# Mutating an antibody against a Derxia BLUF domain-containing protein

The target is a BLUF domain-containing protein from Derxia.

Target sequence: MTPLLLLLYVSSARTPLTDTELAALLVQSRDRNARLGLTGVLLYRDGNFMQALEGPADAVEQVWASIQRDPRHHDIITLMESTVQSRSFGSWSMGFINLDGSCAPQVCSCDSREPIKLDALHDNYGAVALLRGFRDHFSIGLRPA

Starting antibody Fv, numbered sequentially along each chain: VH: QVQLVQSGAEVKKPGSSVKVSCKASGGSIRRFLISWVRQAPGQGLEWMGWILPRVGLTNYAQKFQGRVIITADESSNTAYMELNSLKSEDTAVYYCAKHLYNTKHRDTYRLYYVLSIWGQGTMVTVSS VL: DIVLTQTPLSLPVSLGDQASISCRSSQSVEELNPNNYVHWYLQKPGQSPKLLIYKISNRASGVPDRFSGSGSGTDFTLKISRVEAEDLGVYFCSQFTNYGHYTFGAGTKLELK

Predicted starting complex, target first:
Amino acid sequence: MTPLLLLLYVSSARTPLTDTELAALLVQSRDRNARLGLTGVLLYRDGNFMQALEGPADAVEQVWASIQRDPRHHDIITLMESTVQSRSFGSWSMGFINLDGSCAPQVCSCDSREPIKLDALHDNYGAVALLRGFRDHFSIGLRPA
Amino acid sequence: QVQLVQSGAEVKKPGSSVKVSCKASGGSIRRFLISWVRQAPGQGLEWMGWILPRVGLTNYAQKFQGRVIITADESSNTAYMELNSLKSEDTAVYYCAKHLYNTKHRDTYRLYYVLSIWGQGTMVTVSS
Amino acid sequence: DIVLTQTPLSLPVSLGDQASISCRSSQSVEELNPNNYVHWYLQKPGQSPKLLIYKISNRASGVPDRFSGSGSGTDFTLKISRVEAEDLGVYFCSQFTNYGHYTFGAGTKLELK
């Protein structure tokens, strides 16, 4: 069997994305992921992305190369890159949660106001815990004085 | 080259709080993962938690959950660790440390979970 | 969480001796997550810890080749082929867990007889 690769990263949008731009991004990402046997989740908050992507190692690496070249974001930090035995994100070609509270129905496969979906996942490799941390760390005013 | 410089020693009473700073130079903390580690006198190293300052993502050791708050301020390039409800057993040297990463492509940083650069340490003494 | 057991806790040596320090993990690094590598730090008296070996066997920049790391599964070893005075101090192993936590062994004090 081809080994599965789990990739988790954060990045910053070069400019804040409109709903139209997010929709275009997601259509392309979902189509590509379905063709390549990839599953994952993308979170967006305050101009920052966090994405988990998993599947056959060669497919993940191909998509990762494309992600690194994408001019819509910068300052990409990988948090996890692991060979795994099973998927953490089930059948989601690209689950999407906009934590800024705006999500047109046509672009969201997961309601951004429905955090229970991340909480229902089994976390075999620690990636879901980090995604929950990103979702839950919405702390205006916790910055140092 | 990256350096981490911490705030000075503190003496605290039981029940109070302490906030230790860790100022980075030679790179932006926006791209760092920073851990806090403490060492009681004559004892080993104890990991407390880390922060990814870009997004304020934190991860705390279970022992410190509820008592520790790790924060960062990108504008001053400084991370902070606050420990509440101090007890005498919290007397220790507190270190900040940066995790290792490398750059394979421009603007992409691969994070390794290993503590490559350490601050000088901050002695916190809790006594009545 | 993962428990790292270091032996011995104290290792008296003469200069020029070969030294060997053991670190045993409660969880095999091959089983679940390749990021569960073992790392080694040296803390000299009065100093901050410094990275010595990362990912089992890779020497950090500036670390002499008399230091080597090895191991697999649950058992890991740091060796010093010829102990020098500058090598004295406390050695810690560490491991990163699946849930983004970090843990240390209790330390091994390398000291003169």
């Amino acid at each position: 069997m081809t080994p599965l690769l789990l990739l988790l990263y954060v990045s910053s949008a070069r400019t804040p994305l409109t709903d139209t731009e997010l929709a275009a991004l997601l259509v392309q990402s979902r189509d590509r992921n379905a063709r390549l046997g990839l599953t994952g989740v993308l979170l967006y908050r305050d101009g920052n992305f966090m994405q988990a992507l998993e599947g056959p190692a060669d497919a993940v690496e191909q998509v990762w190369a494309s992600i690194q070249r994408d001019p819509r974001h910068h300052d990409i930090i990988t948090l996890m890159e692991s060979t795994v035995q099973s998927r953490s994100f089930g059948s989601w070609s690209m689950g999407f949660i906009n934590l800024d509270g705006s999500c047109a129905p046509q672009v969201c496969s997961c309601d951004s106001r429905e955090p229970i979906k991340l909480d229902a996942l089994h976390d075999n490799y620690g990636a879901v815990a980090l995604l929950r941390g990103f979702r839950d760390h919405f702390s205006i005013g916790l910055r140092p004085a | 080259q990256v350096q981490l410089v911490q705030s000075g020693a503190e003496v605290k009473k039981p029940g109070s709080s302490v906030k230790v700073s860790c100022k980075a130079s030679g790179g932006s903390i926006r791209r760092f993962l920073i851990s806090w580690v403490r060492q009681a006198p004559g004892q080993g190293l104890e990991w407390m938690g880390w922060i990814l300052p870009r997004v304020g993502l934190t991860n705390y050791a279970q022992k410190f959950q509820g008592r520790v708050i790790i924060t960062a301020d990108e504008s001053s390039n400084t991370a902070y660790m606050e420990l509440n409800s101090l007890k005498s057993e919290d007397t220790a040297v507190y270190y900040c440390a940066k995790h290792l990463y490398n750059t394979k492509h421009r603007d992409t940083y691969r994070l390794y979970y290993v503590l490559s650069i350490w601050g000088q340490g901050t002695m916190v003494t809790v006594s009545s | 969480d993962i428990v790292l057991t270091q032996t011995p806790l104290s290792l008296p040596v003469s200069l020029g001796d070969q030294a060997s320090i053991s670190c045993r993990s409660s969880q095999s690094v091959e089983e679940l997550n390749p990021n569960n590598y073992v790392h080694w730090y040296l803390q000299k008296p009065g100093q901050s810890p410094k990275l010595l070996i990362y990912k089992i066997s890779n020497r950090a920049s500036g670390v002499p080749d008399r230091f080597s790391g090895s191991g697999s599964g649950t058992d890991f070893t740091l060796k010093i082929s010829r102990v020098e005075a500058e090598d004295l101090g406390v050695y810690f192993c560490s491991q990163f867990t699946n849930y983004g936590h970090y843990t240390f062994g209790a330390g091994t004090k390398l000291e003169l007889k």

All structures and binding outcomes here are computed predictions, not measurements.

## Trial 1: heavy-chain L57K + D107S, light-chain N35Y + N98S

Heavy-chain L57 rests on target G133, while D107 forms a salt bridge with target R14 and contacts H74, D75 and I76. Light-chain N35 hydrogen-bonds to target S82, and N98 engages target Y125 and G126.

Predicted binding is much weaker than for the starting design. Heavy-chain S107 keeps only the backbone bond to target I76, and K57 stays on target G133. Light-chain Y35 meets target M80, while S98 loses contact. Polar links disappear on both chains, so the cost may be shared.

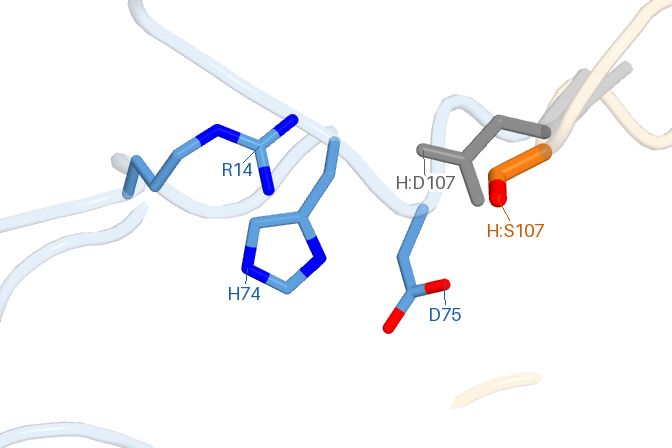
Heavy-chain D107S beside target R14, H74 and D75, with the old side chain gray, the new one orange and target residues blue. Each close-up shows one of several predicted models, with close polar atoms joined by dashes; the text follows the consensus of the predictions, so the two can differ.

## Trial 2: heavy-chain R54Y + L57H + N59R + L111P

Heavy-chain R54 hydrogen-bonds to target S12 and D75, L57 touches target G133, N59 has no lasting contact, and L111 pairs its backbone with target T78.

The variant is predicted to bind far more weakly. Heavy-chain Y54 gains contacts around target V10–S12 and H57 reaches target L130, but R59 and P111 only graze the surface. Proline has no backbone NH to donate, and the lost pairing with target T78 may outweigh the gains.

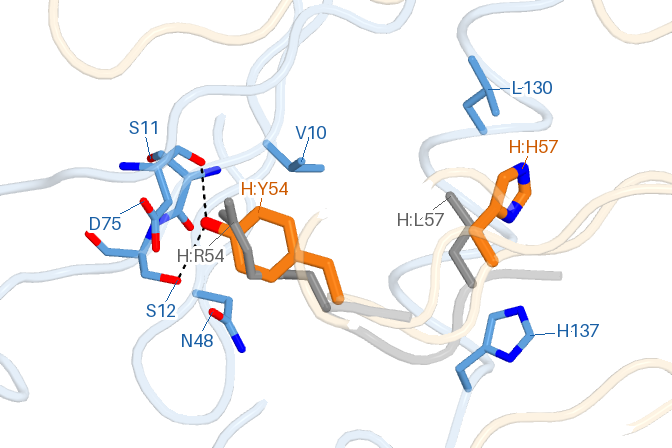
Heavy-chain R54Y + L57H with target V10, S12, D75 and L130.

## Trial 3: heavy-chain L52P + Y109T, light-chain L32M + P34G

Heavy-chain L52 lies against target V10, and Y109 covers target I77 while pairing with the I76 and T78 backbone. Light-chain L32 brushes target T83 and Y125, and P34 touches target S82.

The set is predicted to be damaging. The antibody shifts, bringing heavy-chain P52 to target L79 and light-chain M32 to target P3, while light-chain G34 loses contact. Heavy-chain T109 no longer pairs with the target strand, a plausible cause.

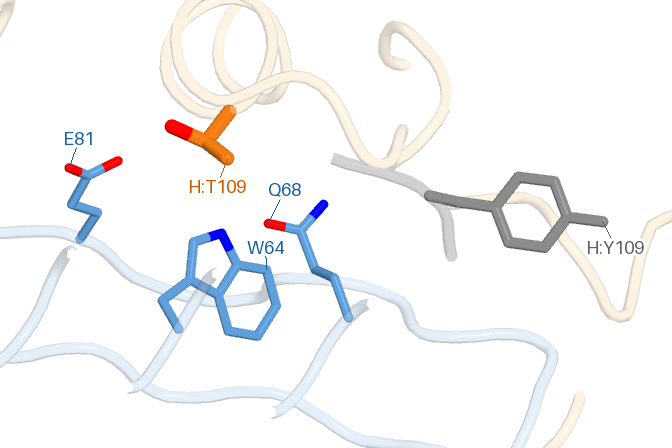
Heavy-chain Y109T near target W64, Q68 and E81, with the old binder overlaid on the new pose.

## Trial 4: heavy-chain V55L + G56R + T58S + D107S

Heavy-chain V55 sits against target N48 and F134. G56 bonds through its backbone to target H137, which T58 skims, and D107 bridges to target R14.

Predicted binding weakens. Heavy-chain L55 adds target V10 and R56 forms a salt bridge with target D46, but the pose moves and the H137 and R14 links go. Larger side chains may displace CDR-H2, which also loses heavy-chain R54's bond to target S12.

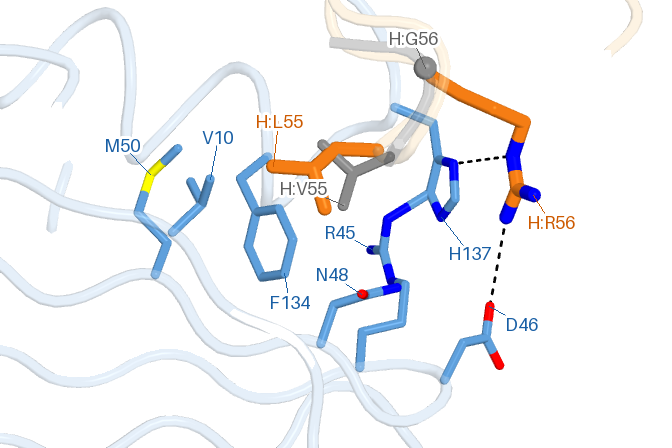
Heavy-chain V55L + G56R with target V10, D46, N48, F134 and H137.

## Trial 5: heavy-chain R54Q + L57M, light-chain L32S + P34E

Heavy-chain R54 bonds to target S12 and D75, and L57 reaches only target G133. Light-chain L32 and P34 lie by target T83 and S82, respectively.

This variant is predicted to bind more tightly and becomes the best design so far. In a shifted pose, heavy-chain Q54 keeps both hydrogen bonds, and M57 spreads across target M50, L130, G133 and F134. Light-chain S32 bonds to the target T83 backbone, while E34 makes little contact. Flexible methionine plausibly fills the hydrophobic patch better, though its contribution is not isolated.

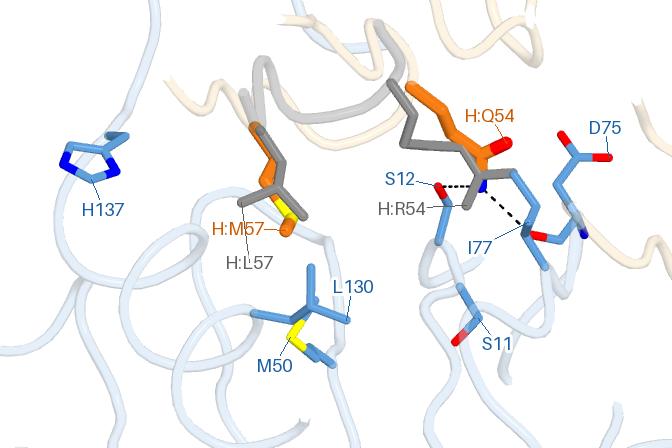
Heavy-chain R54Q + L57M with target S12, M50, D75 and L130.

## Trial 6: heavy-chain P53W + V55H + D107K + Y109F

Heavy-chain P53 has no stable contact, V55 touches target V10, N48 and F134, D107 bridges to target R14, and Y109 covers target D75 and I77.

Against the best design so far, predicted binding is weaker. Heavy-chain F109 preserves the strand pairing and W53 grazes target R143. Heavy-chain H55 gains hydrogen bonds but leaves target F134, and K107 loses both the salt bridge and the backbone bond. Lysine may be unwelcome near the positive target R14.

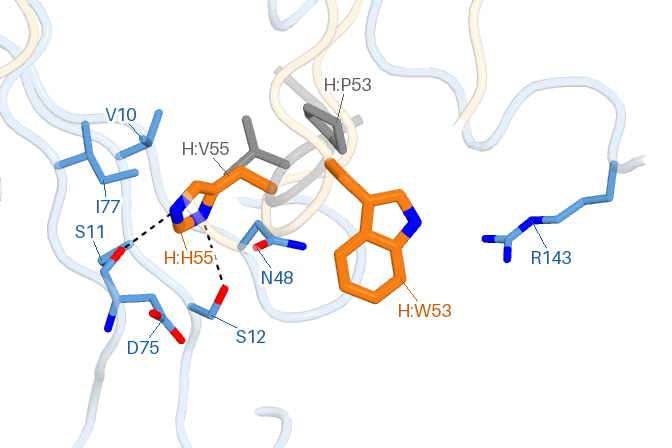
Heavy-chain V55H + P53W with target V10, S12, N48, D75 and R143.

## Trial 7: heavy-chain M57L + T108W + Y109M, light-chain N98M

Heavy-chain M57 fills the hydrophobic patch, T108 touches target Q68, and Y109 pairs with the target strand. Light-chain N98 bonds to the target G126 backbone.

The mutations are predicted to be tolerated, with no clear gain, and are not kept. Heavy-chain W108 reaches target W64, Q68, I76 and T78, while L57 loses target L130. Light-chain M98 trades its bond for packing against target Y125. Heavy-chain M109 keeps the pairing, suggesting that an aromatic ring is unnecessary there.

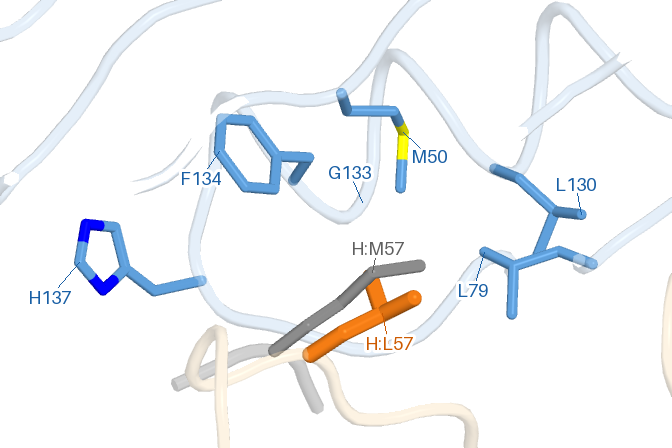
Heavy-chain M57L with target M50, L130, G133 and F134.

## Trial 8: heavy-chain Q54M + M57L + D107G, light-chain Y99F

Heavy-chain Q54 bonds to target S12 and D75, M57 spans the hydrophobic patch, and D107 bridges to target R14. Light-chain Y99 skims target D123 and A129.

Predicted binding is about the same, so the best design so far stands. Heavy-chain M54 packs against target V10, S11 and I77, perhaps compensating as L57 retreats to target G133. Light-chain F99 remains peripheral. Heavy-chain G107 keeps the backbone bond to target I76, so the salt bridge appears dispensable.

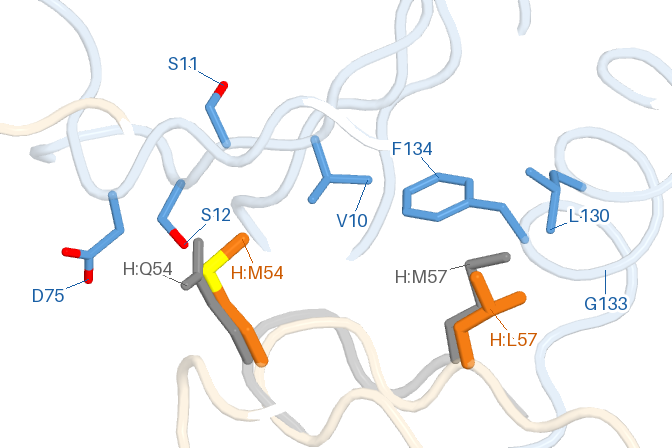
Heavy-chain Q54M + M57L with target V10, S12, D75 and G133.

## Trial 9: heavy-chain R30Y + M57P + D107L + L111F

Heavy-chain R30 bonds to target S12 and forms a salt bridge with D75. M57 occupies the hydrophobic patch, while D107 and L111 pair with target I76 and T78.

The combination is predicted to be severely damaging. The pose changes, heavy-chain Y30 moves to target R143, P57 retains only target F134, and L107 loses its backbone bond. Heavy-chain F111 still pairs and adds target I77, so the other three are likelier causes.

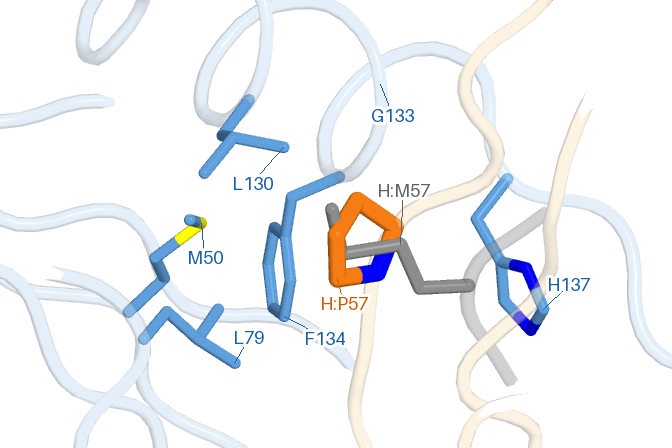
Heavy-chain M57P with target M50, L130, G133 and F134.

## Trial 10: heavy-chain R31A + G56S + L111I, light-chain N33T

Heavy-chain R31 bridges to target D75 and touches I77, G56 lies loosely by target H137, and L111 pairs with target T78. Light-chain N33 hydrogen-bonds to target S82.

Predicted binding hardly changes, and nothing carries forward. Heavy-chain A31 gives up the salt bridge and S56 adds little. Heavy-chain I111 keeps the pairing and packs against target I77, while light-chain T33 meets target S82 and Y125. New packing may offset the lost polar links.

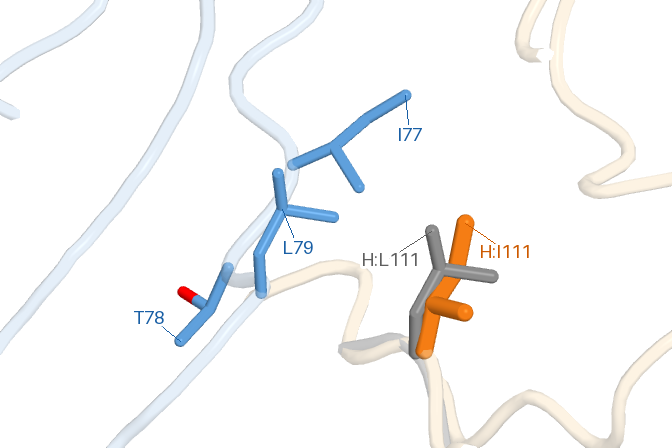
Heavy-chain L111I with target I77, T78 and L79.

## Trial 11: heavy-chain R30A + I51P + H105R + L111N

Heavy-chain R30 holds target S12 and D75, I51 makes no regular contact, H105 brushes target Q68, and L111 pairs with target T78.

The antibody is predicted to bind much more weakly. No reliable pose emerges, so contacts cannot explain the result. Removing the arginine or distorting the base of CDR-H2 with proline could each contribute.

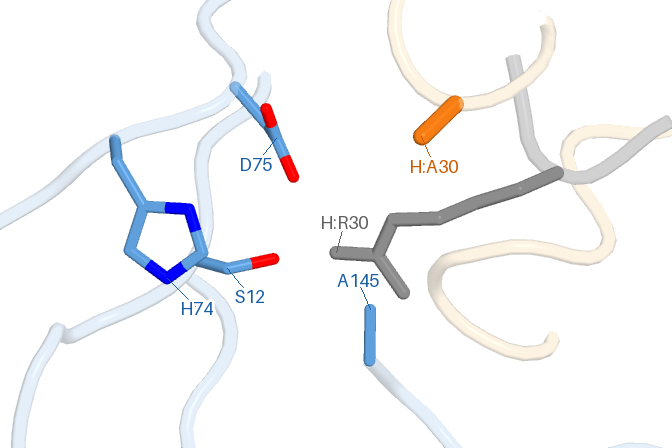
Heavy-chain R30A near target S12, H74 and D75.

## Trial 12: heavy-chain L52G + P53E + L111M + Y113P

Heavy-chain L52 skims target V10, I77 and L79, and P53 has no consistent contact. L111 pairs with target T78, while Y113 lies on target L79 and bonds to its backbone.

Predicted binding is far weaker, and the placement is too uncertain to read contacts. The glycine and proline changes may reshape both loops, and proline cannot supply tyrosine's hydrogen bond.

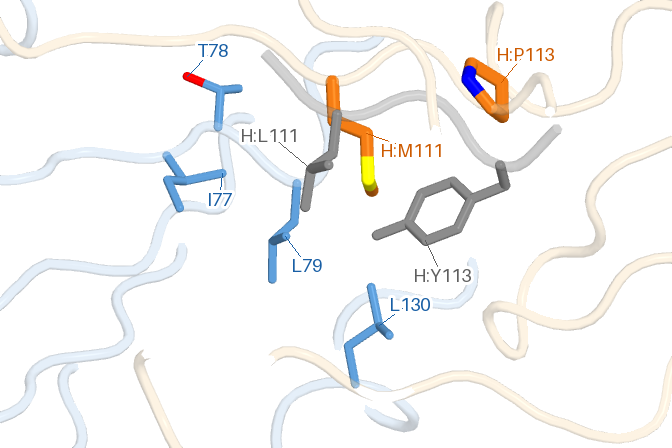
Heavy-chain L111M + Y113P near target I77, T78, L79 and L130.

## Trial 13: heavy-chain G56D + D107G + R110K, light-chain G100L

Heavy-chain G56 skims target R45, H137 and F138, D107 bridges to target R14, and R110 rests on target T78. Light-chain G100 just reaches target A129.

Predicted binding is stronger, making this the best design so far. The pose adjusts, with heavy-chain D56 hydrogen-bonding to target H137, T58 pairing with target S139, and K110 forming a salt bridge with target E81. Light-chain L100 covers target A129 and L130. Heavy-chain G107 keeps its backbone bond without putting a negative charge beside target D75. Any of these could help.

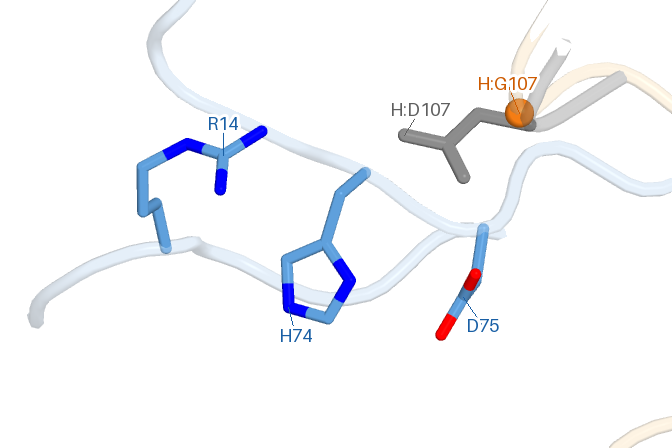
Heavy-chain D107G beside target R14, H74 and D75.

## Trial 14: heavy-chain D56E + Y109M, light-chain S32V + L100I

Heavy-chain D56 grips target H137, and Y109 pairs with target I76 and T78. Light-chain S32 grazes target T83, and L100 covers target A129 and L130.

The set is predicted to be tolerated without improvement and is not adopted. As the pose shifts, heavy-chain E56 leaves target H137 for the like-charged D46, and M109 loses its bond to target I76. Light-chain V32 stays peripheral and I100 gives up target L130, which heavy-chain M57 regains. The contacts do not fully explain why these losses cost so little.

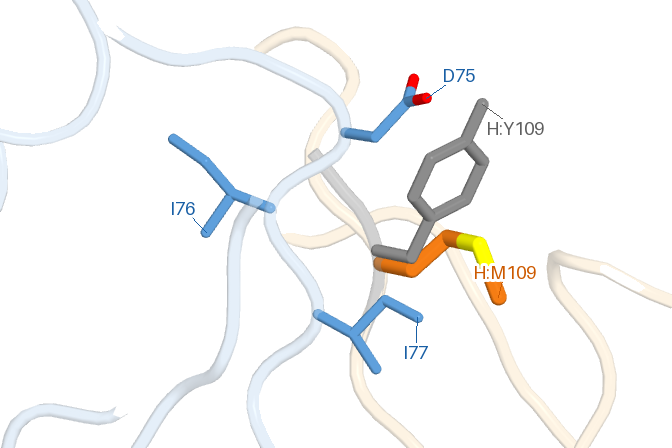
Heavy-chain Y109M with target D75, I76 and I77.

## Trial 15: heavy-chain L52G + V55I + Y113L, light-chain H101V

Heavy-chain L52 and Y113 both lie against target L79, and V55 touches target V10, N48 and F134. Light-chain H101 brushes target L142.

This variant is predicted to bind more weakly. Heavy-chain G52 and L113 and light-chain V101 all lose contact, and heavy-chain I55 leaves target N48 and F134. Light-chain Y99 moves onto target L79, apparently without making up for the lost packing.

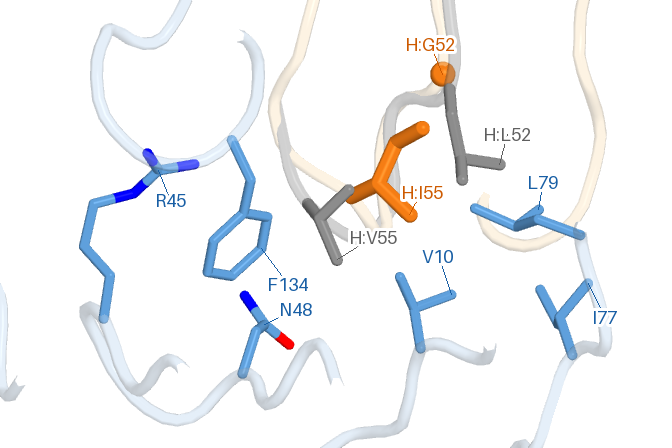
Heavy-chain V55I + L52G with target V10, N48, L79 and F134.

## Trial 16: heavy-chain Q54R + M57L + K110R, light-chain S32L

Each mutation restores a starting residue. Heavy-chain Q54 bonds to target S12, N48 and D75, M57 covers target M50, G133 and F134, and K110 bridges to target E81. Light-chain S32 skims target T83.

The reversions are predicted to be damaging. Heavy-chain R110 keeps the salt bridge and light-chain L32 packs against target T83, but heavy-chain R54 loses target N48 and L57 retains only target G133. Because M57L appeared in tolerated sets, arginine at 54, alone or with it, is a reasonable suspect.

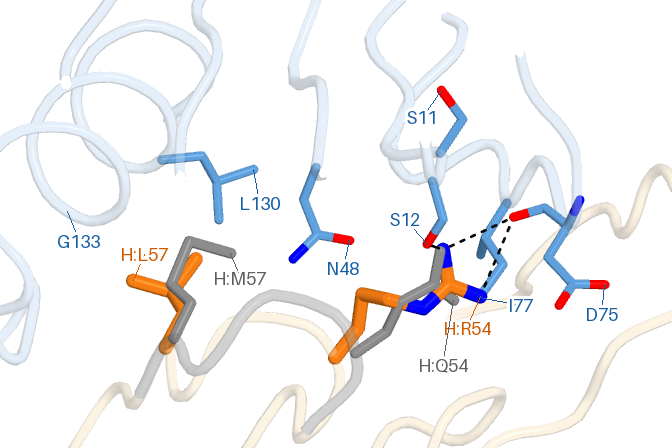
Heavy-chain Q54R + M57L with target S12, N48, D75 and G133.

## The resulting design

The trial 13 design is best overall, with a confidently modelled interface and stronger predicted binding than the start. It carries heavy-chain R54Q + G56D + L57M + D107G + R110K and light-chain L32S + P34E + G100L.

Final sequence: VH: QVQLVQSGAEVKKPGSSVKVSCKASGGSIRRFLISWVRQAPGQGLEWMGWILPQVDMTNYAQKFQGRVIITADESSNTAYMELNSLKSEDTAVYYCAKHLYNTKHRGTYKLYYVLSIWGQGTMVTVSS VL: DIVLTQTPLSLPVSLGDQASISCRSSQSVEESNENNYVHWYLQKPGQSPKLLIYKISNRASGVPDRFSGSGSGTDFTLKISRVEAEDLGVYFCSQFTNYLHYTFGAGTKLELK

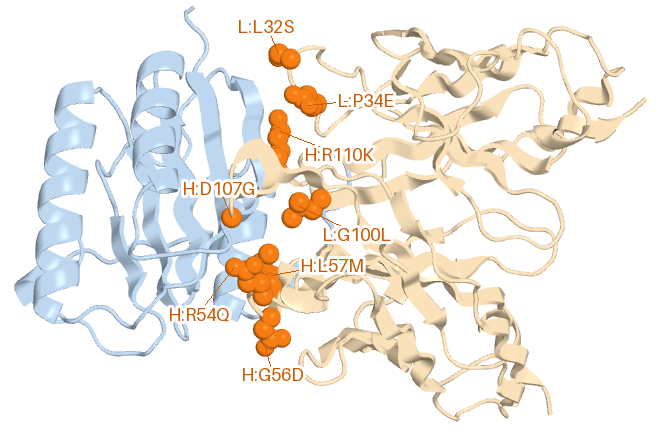
The final complex, with the target pale blue, the binder pale orange and side chains that differ from the start as orange spheres.

## What this target wants from a binder

The predictions favor backbone pairing between heavy-chain 107, 109 and 111 and target I76 and T78. Glycine suits 107, while tyrosine or methionine fits 109 and leucine or isoleucine fits 111. Alongside, they favor heavy-chain L52 and Y113 on target L79, and a positive residue at 110 for target E81.

They also favor hydrophobic cover of target V10, M50, L130 and F134, supplied by heavy-chain W50, V55 and M57 and light-chain L100. At the polar margins, they favor heavy-chain R30 and a neutral Q54 near target S12 and D75, with heavy-chain 56–60 running along target H137–G141. Aspartate fits heavy-chain 56, though glutamate is tolerated.

Every set that introduces proline or replaces heavy-chain R30, L52, V55 or Y113 has weaker predicted binding, so these changes are best avoided. All were tested in groups, which leaves their individual effects as inferences.